# Nanobody design against a Mesomycoplasma DUF1934 domain-containing protein

Target, a DUF1934 domain-containing protein from Mesomycoplasma (possibly a single domain): MKVKFFSGINLDSKIEKIIEFISPITVTKEKINNSEMLVYETLNPENNTMIRLEILDENLTVFSGENTLFFELNKEVDNVFFNNGTEVMVSTFLKKFEHSSNLILLEYDLFLKGNNNNNNNNKIATYITNMELIND

Starting nanobody (numbered sequentially, not by an antibody scheme): QLQLVETGGGLVKPGGSLRLSCVVSGFNILAFELAWVRQAPGKELEWVSDINIVADTTYYADSVKGRFTISTDNAKNTLYLQMSSLKPEDTAVYYCARKPIFGPSNKIYWGQGTQVTVSS

This is the structural model for those sequences.
């Protein structure tokens, strides 16, 4: 099985591509207590690192290089992002999640967290990730 | 067409000052690490300075420390390089560059460059 992986910034009138590739993908199932976790793993050919997506109910975890992002549908979730050894406090808001036999689609907002409770609109960008699963 | 446009280059005498601008269009500069990179005649590319707004970090090459200042105007989506105490060895084409902070790509995109000439 292969994936056509796409990630970009949604600018309302267009999508600015960050990355697009086709790569082999593996899908495994793991039992977690009374739930089933789906695990998708593929290689990023630009840097030869793993991209791993874990799906458990409405919770998503994305591993990419040294970073891990946590998502929950329609909820702001606090995250720590590492950039060149510096911790950056951010939050994710997953606006749209589609998961079928041949498609995984995420649309989310990423916010920069302030050092106080201002919590105003420090939106970095809206991102879209599209994983088209190709069975041949 | 181009999403990184450098301006502000020119001819200046030693000890003079210039401010380079890089106008970024079509996206929010908060999503990118931004840099100034130069190439002097017959030399390799030199990473002059970079800024990461979300991490609140900056970098300067030793050759420009104390003389150059990188900054942004987020409302204008613009990156700047303030150059002071210019020397003949600062003569180069200066490029604006961007790299995504978030996401699985390390690909760098470049502007067209602006010429800086420091001469008597």
């Amino acid at each position: 099985m292969k994936v056509k992986f796409f990630s970009g910034i949604n600018l309302d009138s267009k999508i600015e591509k960050i990355i697009e590739f086709i790569s082999p993908i593996t899908v495994t199932k793991e039992k977690i207590n009374n739930s089933e976790m789906l695990v998708y793993e593929t290689l990023n050919p630009e840097n030869n690192t793993m991209i791993r997506l874990e799906i458990l109910d409405e919770n998503l975890t994305v591993f990419s290089g040294e970073n891990t992002l946590f998502f929950e549908l329609n909820k702001e979730v606090d995250n720590v992002f590492f950039n060149n050894g510096t911790e950056v406090m951010v939050s994710t808001f997953l606006k749209k999640f589609e998961h079928s036999s041949n498609l995984i689609l995420l649309e989310y907002d990423l916010f920069l967290k302030g050092n106080n409770n201002n919590n105003n609109n420090n939106k970095i960008a809206t991102y879209i990730t599209n994983m088209e699963l190709i069975n041949d | 067409q181009l999403q990184l446009v450098e301006t502000g280059g020119g001819l200046v005498k030693p000890g003079g000052s210039l401010r380079l601008s890089c106008v970024v269009s079509g996206f929010n500069i908060l999503a990118f690490e931004l840099a100034w990179v130069r190439q002097a005649p017959g030399k390799e590319l030199e990473w002059v300075s970079d800024i990461n707004i979300v991490a609140d970090t900056t970098y300067y090459a030793d050759s420009v420390k104390g003389r150059f200042t990188i900054s942004t105007d987020n409302a204008k989506n613009t990156l700047y390089l303030q150059m002071s105490s210019l020397k003949p060895e600062d003569t180069a084409v200066y490029y604006c560059a961007r790299k995504p902070i978030f996401g699985p790509s390390n690909k760098i995109y470049w502007g067209q460059g602006t010429q800086v000439t420091v001469s008597s």

All structures and binding outcomes here were computed, and none was measured.

Step 1. Introducing F32L into the binder was predicted to lower its affinity sharply. In the starting design, F32 in CDR1 rested against target I9, whereas the variant could not be placed reliably on the target. Leucine is still hydrophobic, which suggested that the size or flat shape of the ring mattered. The starting design remained the current lead.

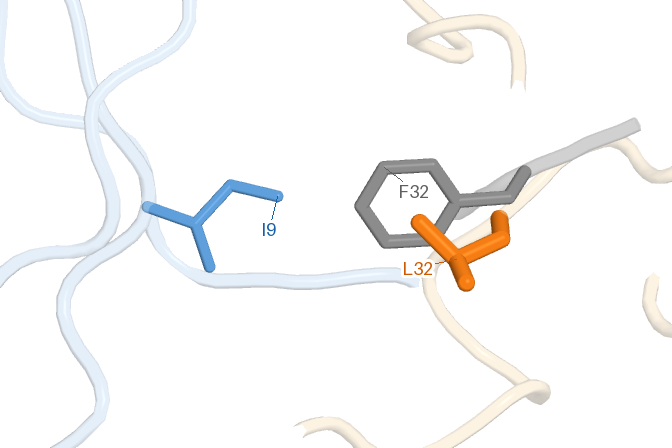
F32L beside target I9, with the old side chain in gray, the new one in orange and the target in blue. These views use one predicted model apiece and draw its polar contacts as dashes; the text goes by what most predictions agree on, which may be fewer bonds.

Step 2. In our computations, S105W weakened binding greatly, and it was dropped. S105 in CDR3 lay against target I18 and I19 and hydrogen-bonded to target E46. With tryptophan, no dependable binding mode emerged. The substitution removed the hydroxyl and probably put too much bulk in a site that suited a small polar residue.

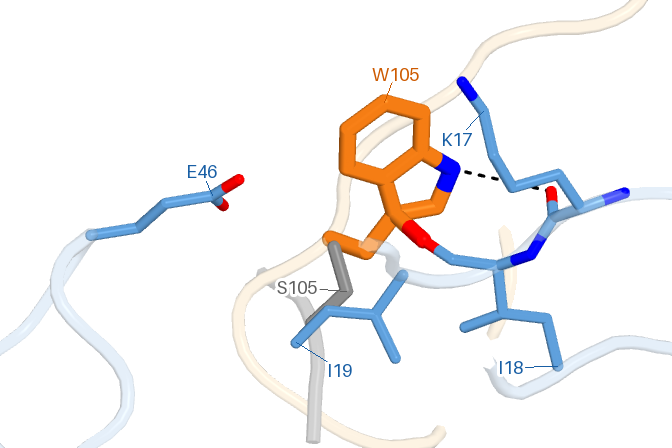
S105W with target K17, I18, I19 and E46.

Step 3. F32E/R98N/F102L was, in summary, a large predicted setback and was discarded. In the current lead, F32 met target I9, while in CDR3, R98 formed a salt bridge with target E16 and F102 sat among target F81, V90, L110, I124 and Y127. The variant's placement was uncertain. A carboxylate beside a hydrophobic residue could have been costly, but the effects of the three substitutions could not be separated.

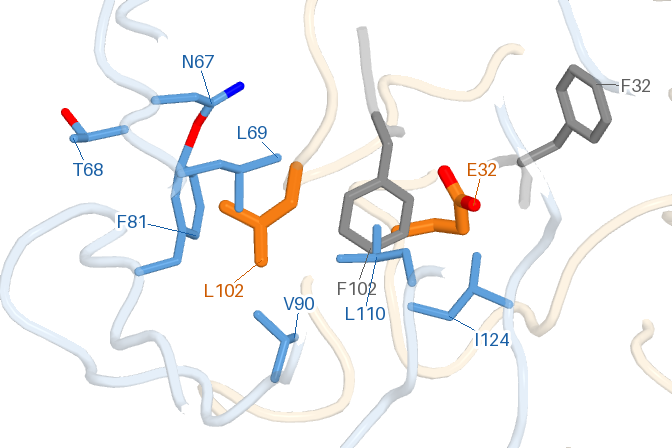
F102L and F32E, with target residues including L69, F81, V90, L110 and I124.

Step 4. Against the target, G26M/N28F/F102A was predicted to perform far worse than the current lead and was rejected. In CDR1, G26 had only grazed target L11 and K14, and N28 was equally peripheral to target K123 and I124. No trustworthy complex was obtained. Alanine at 102 may have left the hydrophobic patch around target F81 and Y127 unfilled, although the larger CDR1 side chains could also have contributed.

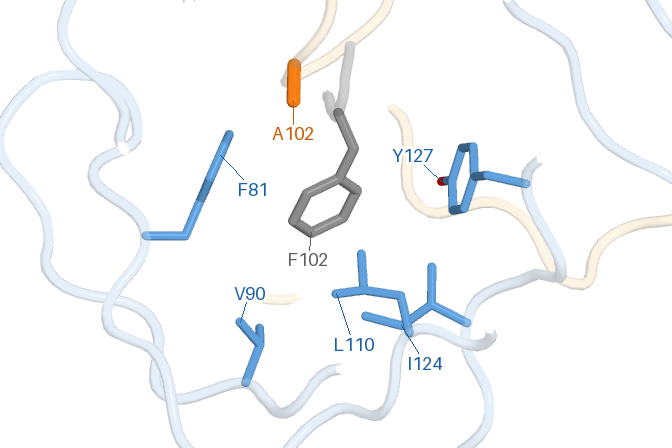
F102A, laid onto the earlier design's pose, with target F81, V90, L110, I124 and Y127.

Step 5. Given R98M, binding was expected to be about the same, so the current lead stayed. The salt bridge to target E16 disappeared, and methionine found no lasting partner. Binder Y109 gained a hydrogen bond to E16, which may have compensated. Binder V54 also moved its contact from target L112 to V88, F102 lost target V90, and P104 lost its backbone hydrogen bond to target N44.

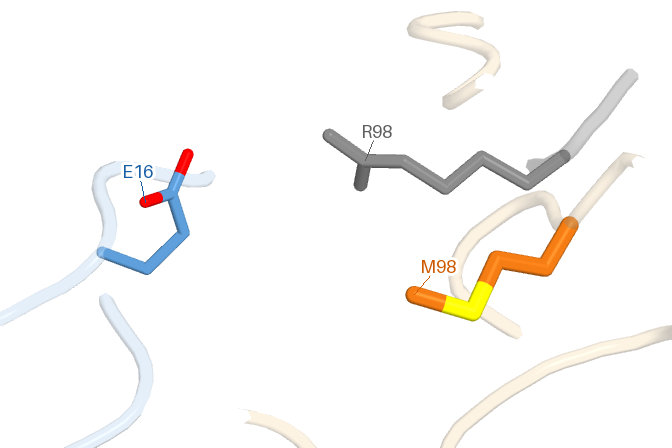
R98M beside target E16.

Step 6. Following A31P, the modelled complex showed impaired binding, and alanine was retained. A31 in CDR1 had made only glancing contact with target I9, I124 and Y127, and the variant had no well-defined position. Such light contacts did little to explain the loss. Proline restricts the backbone and removes an amide hydrogen, so it may have distorted the loop.

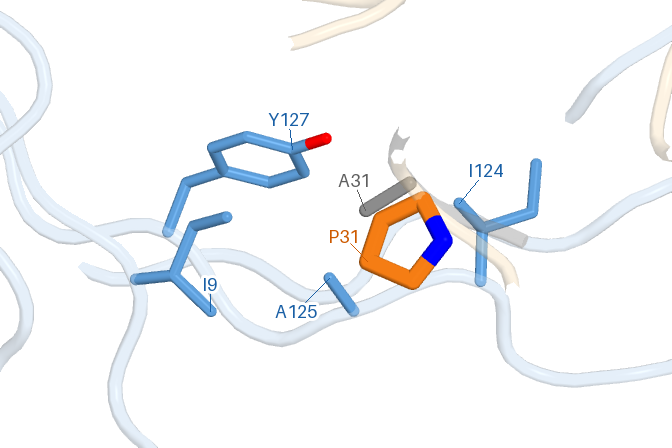
A31P with target I9, I124, A125 and Y127.

Step 7. Introducing G26W/N28K/A55Y lowered the predicted affinity, and none of the three was kept. G26 and N28 had been at the fringe of the interface, while A55 in CDR2 leaned on target T86. The variant could not be positioned with confidence. Crowding by the new rings was one possible cause, and repulsion between the new lysine and target K123 was another.

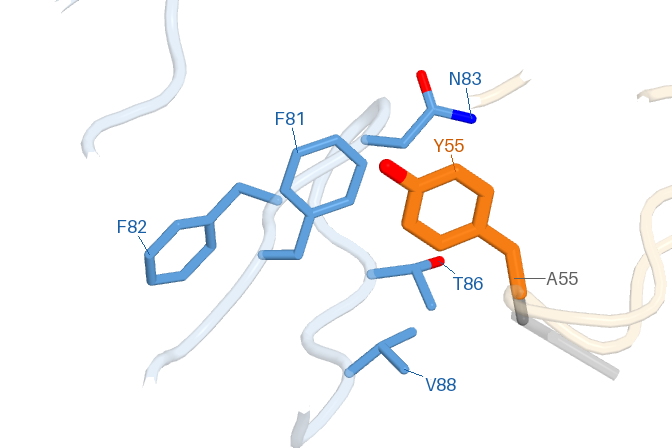
A55Y with target F81, F82, N83, T86 and V88.

Step 8. In our computational screen, F32I/P100T/N106D was predicted to weaken binding severely and was set aside. F32 had touched target I9, while in CDR3, P100 rested on target I18 and N106 skimmed target E46 and N47. The new contacts could not be determined. Aspartate may have been repelled by E46, and either β-branched replacement could have disturbed nonpolar packing.

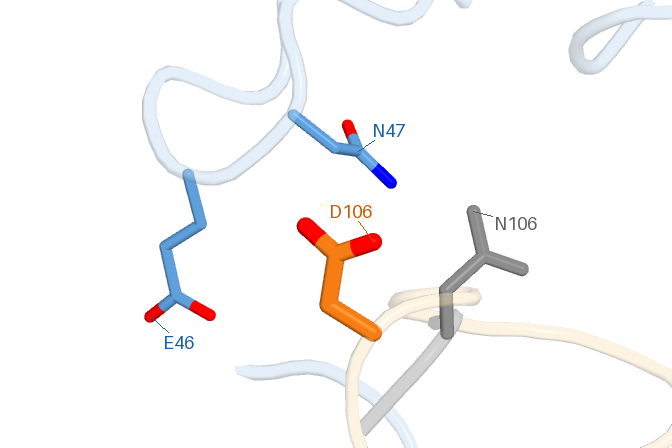
N106D near target E46 and N47.

Step 9. F32I alone amounted to a large predicted setback, leaving the current lead unchanged. The ring that had met target I9 was gone, and again no reliable complex emerged. This substitution was therefore enough to cause a loss like that of step 8. With both leucine and isoleucine faring badly, hydrophobicity alone appeared insufficient here, perhaps because the ring also supported the binder's loops.

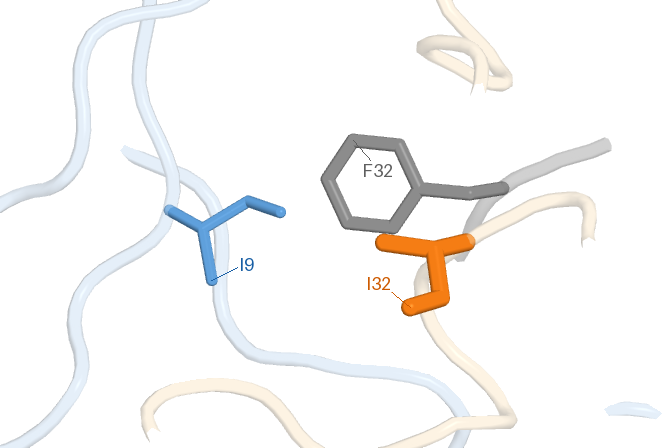
F32I beside target I9.

Step 10. The P100L variant was predicted to perform on par with the current lead and was not adopted. Leucine kept proline's contact with target I18 and also reached I9. Binder V54 gained target V88, and the F102 backbone hydrogen-bonded to target Y127. In exchange, binder F32, N52 and A55 lost their contacts with target I9, N83 and T86, respectively. The gains and losses apparently balanced.

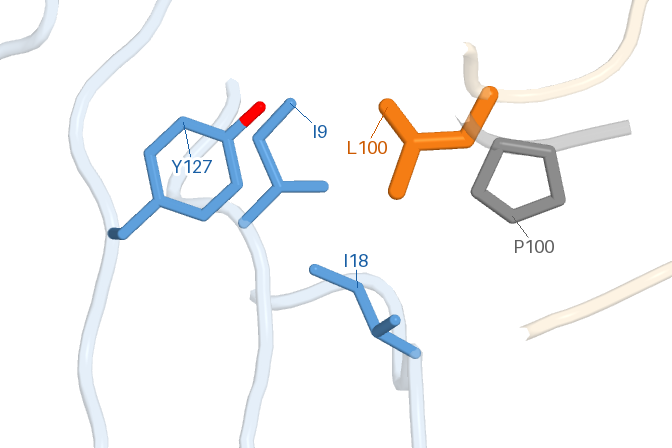
P100L with target I9, I18 and Y127.

Step 11. With G26R, expected binding was essentially unaltered, and glycine stayed. Where G26 had hardly reached target L11 and K14, arginine placed a positive charge near that of K14. Binder L30 picked up target I124, while N52 lost its hydrogen bond to target N83. This edge position seemed to tolerate a long side chain without profiting from it.

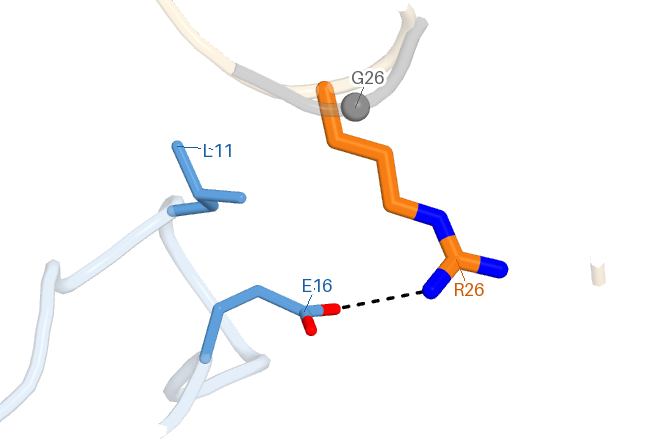
G26R with target L11 and E16.

Step 12. Following F102L, the complex showed greatly improved predicted binding, and the variant became the current lead. Leucine kept target F81 and Y127 but gave up V90, L110 and I124, and the binder shifted. Binder L2 now met target L11, A31 met target I124, and the I101 backbone hydrogen-bonded to target N83. Binder A55 lost target T86, and P104 lost target N44 and I51. A somewhat smaller hydrophobic residue may have let the whole binder seat better. The loss in step 3 thus probably arose from the accompanying substitutions or from the combination.

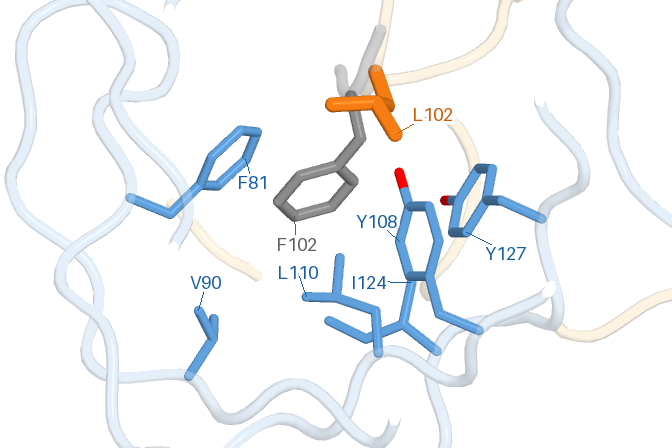
F102L with target F81, V90, Y108, L110, I124 and Y127.

Step 13. Introducing P100A into the current lead cut its predicted affinity steeply, so it was not carried forward. Alanine still touched target I18. Elsewhere, binder A31 lost target I124 and Y109 lost target E16, while A55 regained target T86 and L102 reached target L69 and Y108. These exchanges did not clearly explain so large a drop. Alanine may have offered neither proline's rigidity nor the reach of a larger side chain.

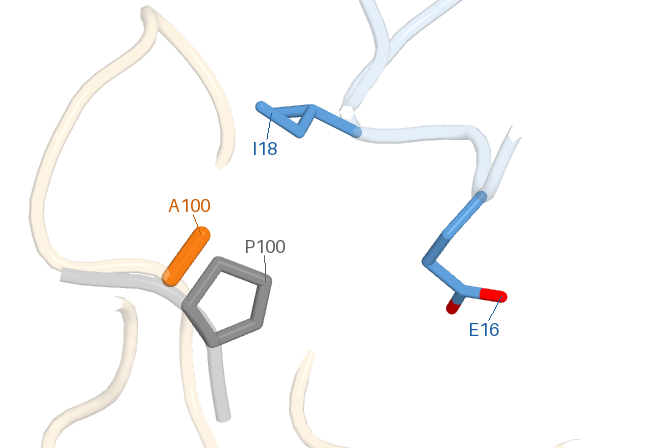
P100A with target E16 and I18.

Step 14. In our screen, N52T/P100H/I101L was predicted to strengthen binding greatly, and all three substitutions joined F102L in the current lead. Where proline had met only target I18, H100 lay against I9, E16 and I18 and hydrogen-bonded to E16. A ring bearing polar nitrogens plausibly suited this mixed hydrophobic and acidic surface. L101 contacted target F81 in place of the backbone hydrogen bond from I101 to target N83, and T52 in CDR2 merely brushed N83, to which N52 had hydrogen-bonded. Binder F27 settled against target I9, L11 and E16, while binder L2, F32 and S105 lost target L11, I9 and I18, respectively. No single substitution could be credited.

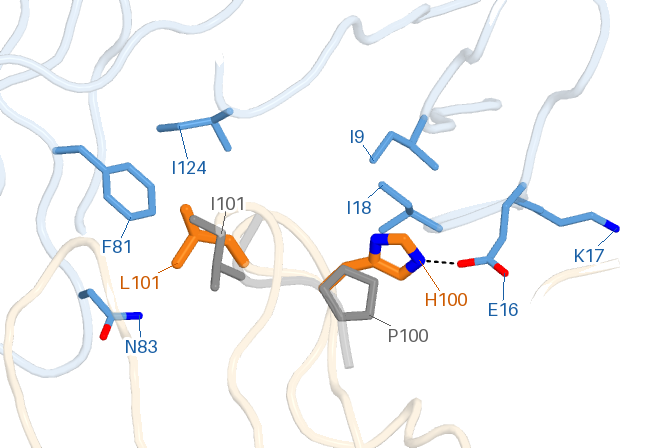
P100H and I101L with target I9, E16, K17, I18, F81, N83 and I124.

Step 15. The computed result for V54Q was a major setback, and valine was kept. V54 in CDR2 had nestled among target V88, L112 and I124, whereas the glutamine variant had no convincing bound position. A longer side chain ending in an amide would probably have had to shed water in this nonpolar patch without gaining hydrogen bonds in return.

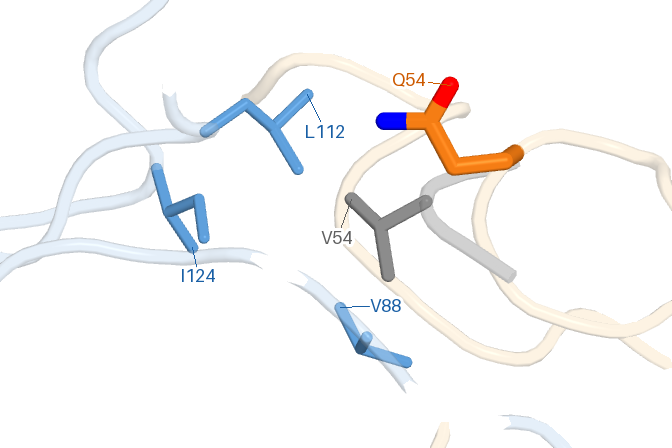
V54Q with target V88, L112 and I124.

Step 16. Against the target, H100F was predicted to perform worse than the current lead, which was retained. Phenylalanine still covered target I9, E16 and I18 and added K17, but it could not hydrogen-bond to E16. Binder Y109 lost both its contact with E16 and its hydrogen bond to the target K17 backbone. Binder L102 gained target L69, and P104 traded target I18 for N44 and I51. The comparison suggested that histidine's polarity contributed something that a ring alone did not.

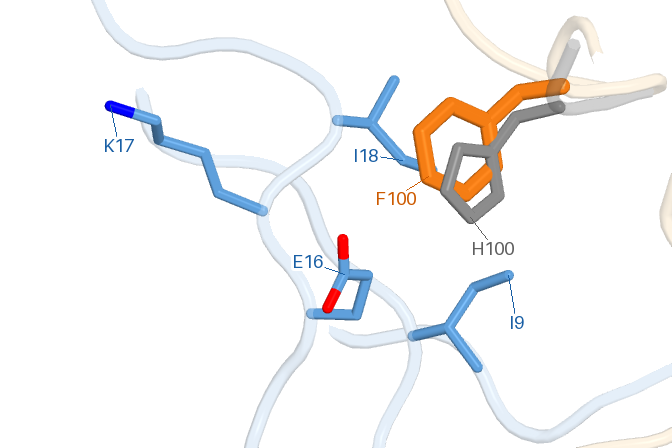
H100F with target I9, E16, K17 and I18.

Step 17. Following F27S/E33R/L102I, the modelled complex showed weaker binding, and the set was not kept. In CDR1, S27 retained target I9 and hydrogen-bonded to E16 but lacked the ring's packing against L11 and E16. R33, also in CDR1, hydrogen-bonded to target N83 as E33 had, and I102 added target L110 to F81 and Y127. Binder P104 gained backbone hydrogen bonds to target N44 and N47, and S105 regained target I18. However, binder A55 lost target T86, and H100 lost both target I9 and its hydrogen bond to E16. Loosening around binder positions 27 and 100 may have outweighed the gains, though no substitution was isolated.

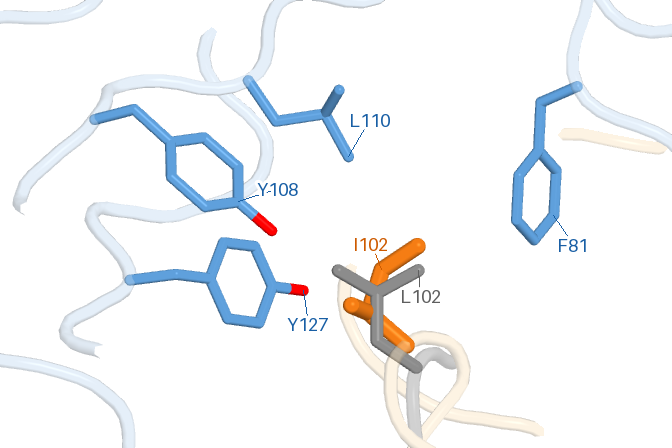
L102I with target F81, Y108, L110 and Y127.

The best design overall came from step 14. It carried N52T/P100H/I101L/F102L, had a confidently modelled interface and was predicted to bind far better than the starting nanobody.

Final sequence: QLQLVETGGGLVKPGGSLRLSCVVSGFNILAFELAWVRQAPGKELEWVSDITIVADTTYYADSVKGRFTISTDNAKNTLYLQMSSLKPEDTAVYYCARKHLLGPSNKIYWGQGTQVTVSS

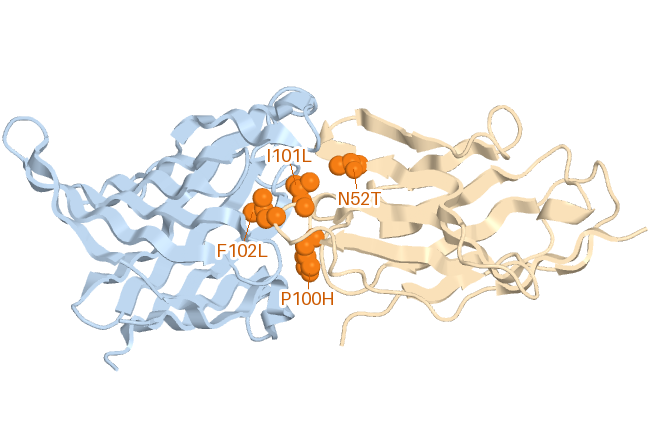
The final complex, with the target in pale blue, the binder in pale orange and the side chains of N52T/P100H/I101L/F102L as orange spheres.

The predictions favored a binder that covered the target's hydrophobic strand surfaces with closely fitting side chains. Around target F81 and Y127, leucine at binder position 102 outperformed phenylalanine, with L101 alongside it on F81. The patch formed by target V88, L112 and I124 favored a compact nonpolar valine at binder position 54. Around target I9, E16 and I18, histidine at binder position 100 combined packing with a hydrogen bond. Binder F27, R98 and Y109 also engaged E16, although the R98 salt bridge had been dispensable in the starting design.

The predictions disfavored leucine or isoleucine at binder position 32, proline at 31, glutamine at 54, tryptophan at 105, and alanine or phenylalanine at 100. Added contacts did not reliably improve predicted binding, and side-chain shape and polarity appeared to be the better guides.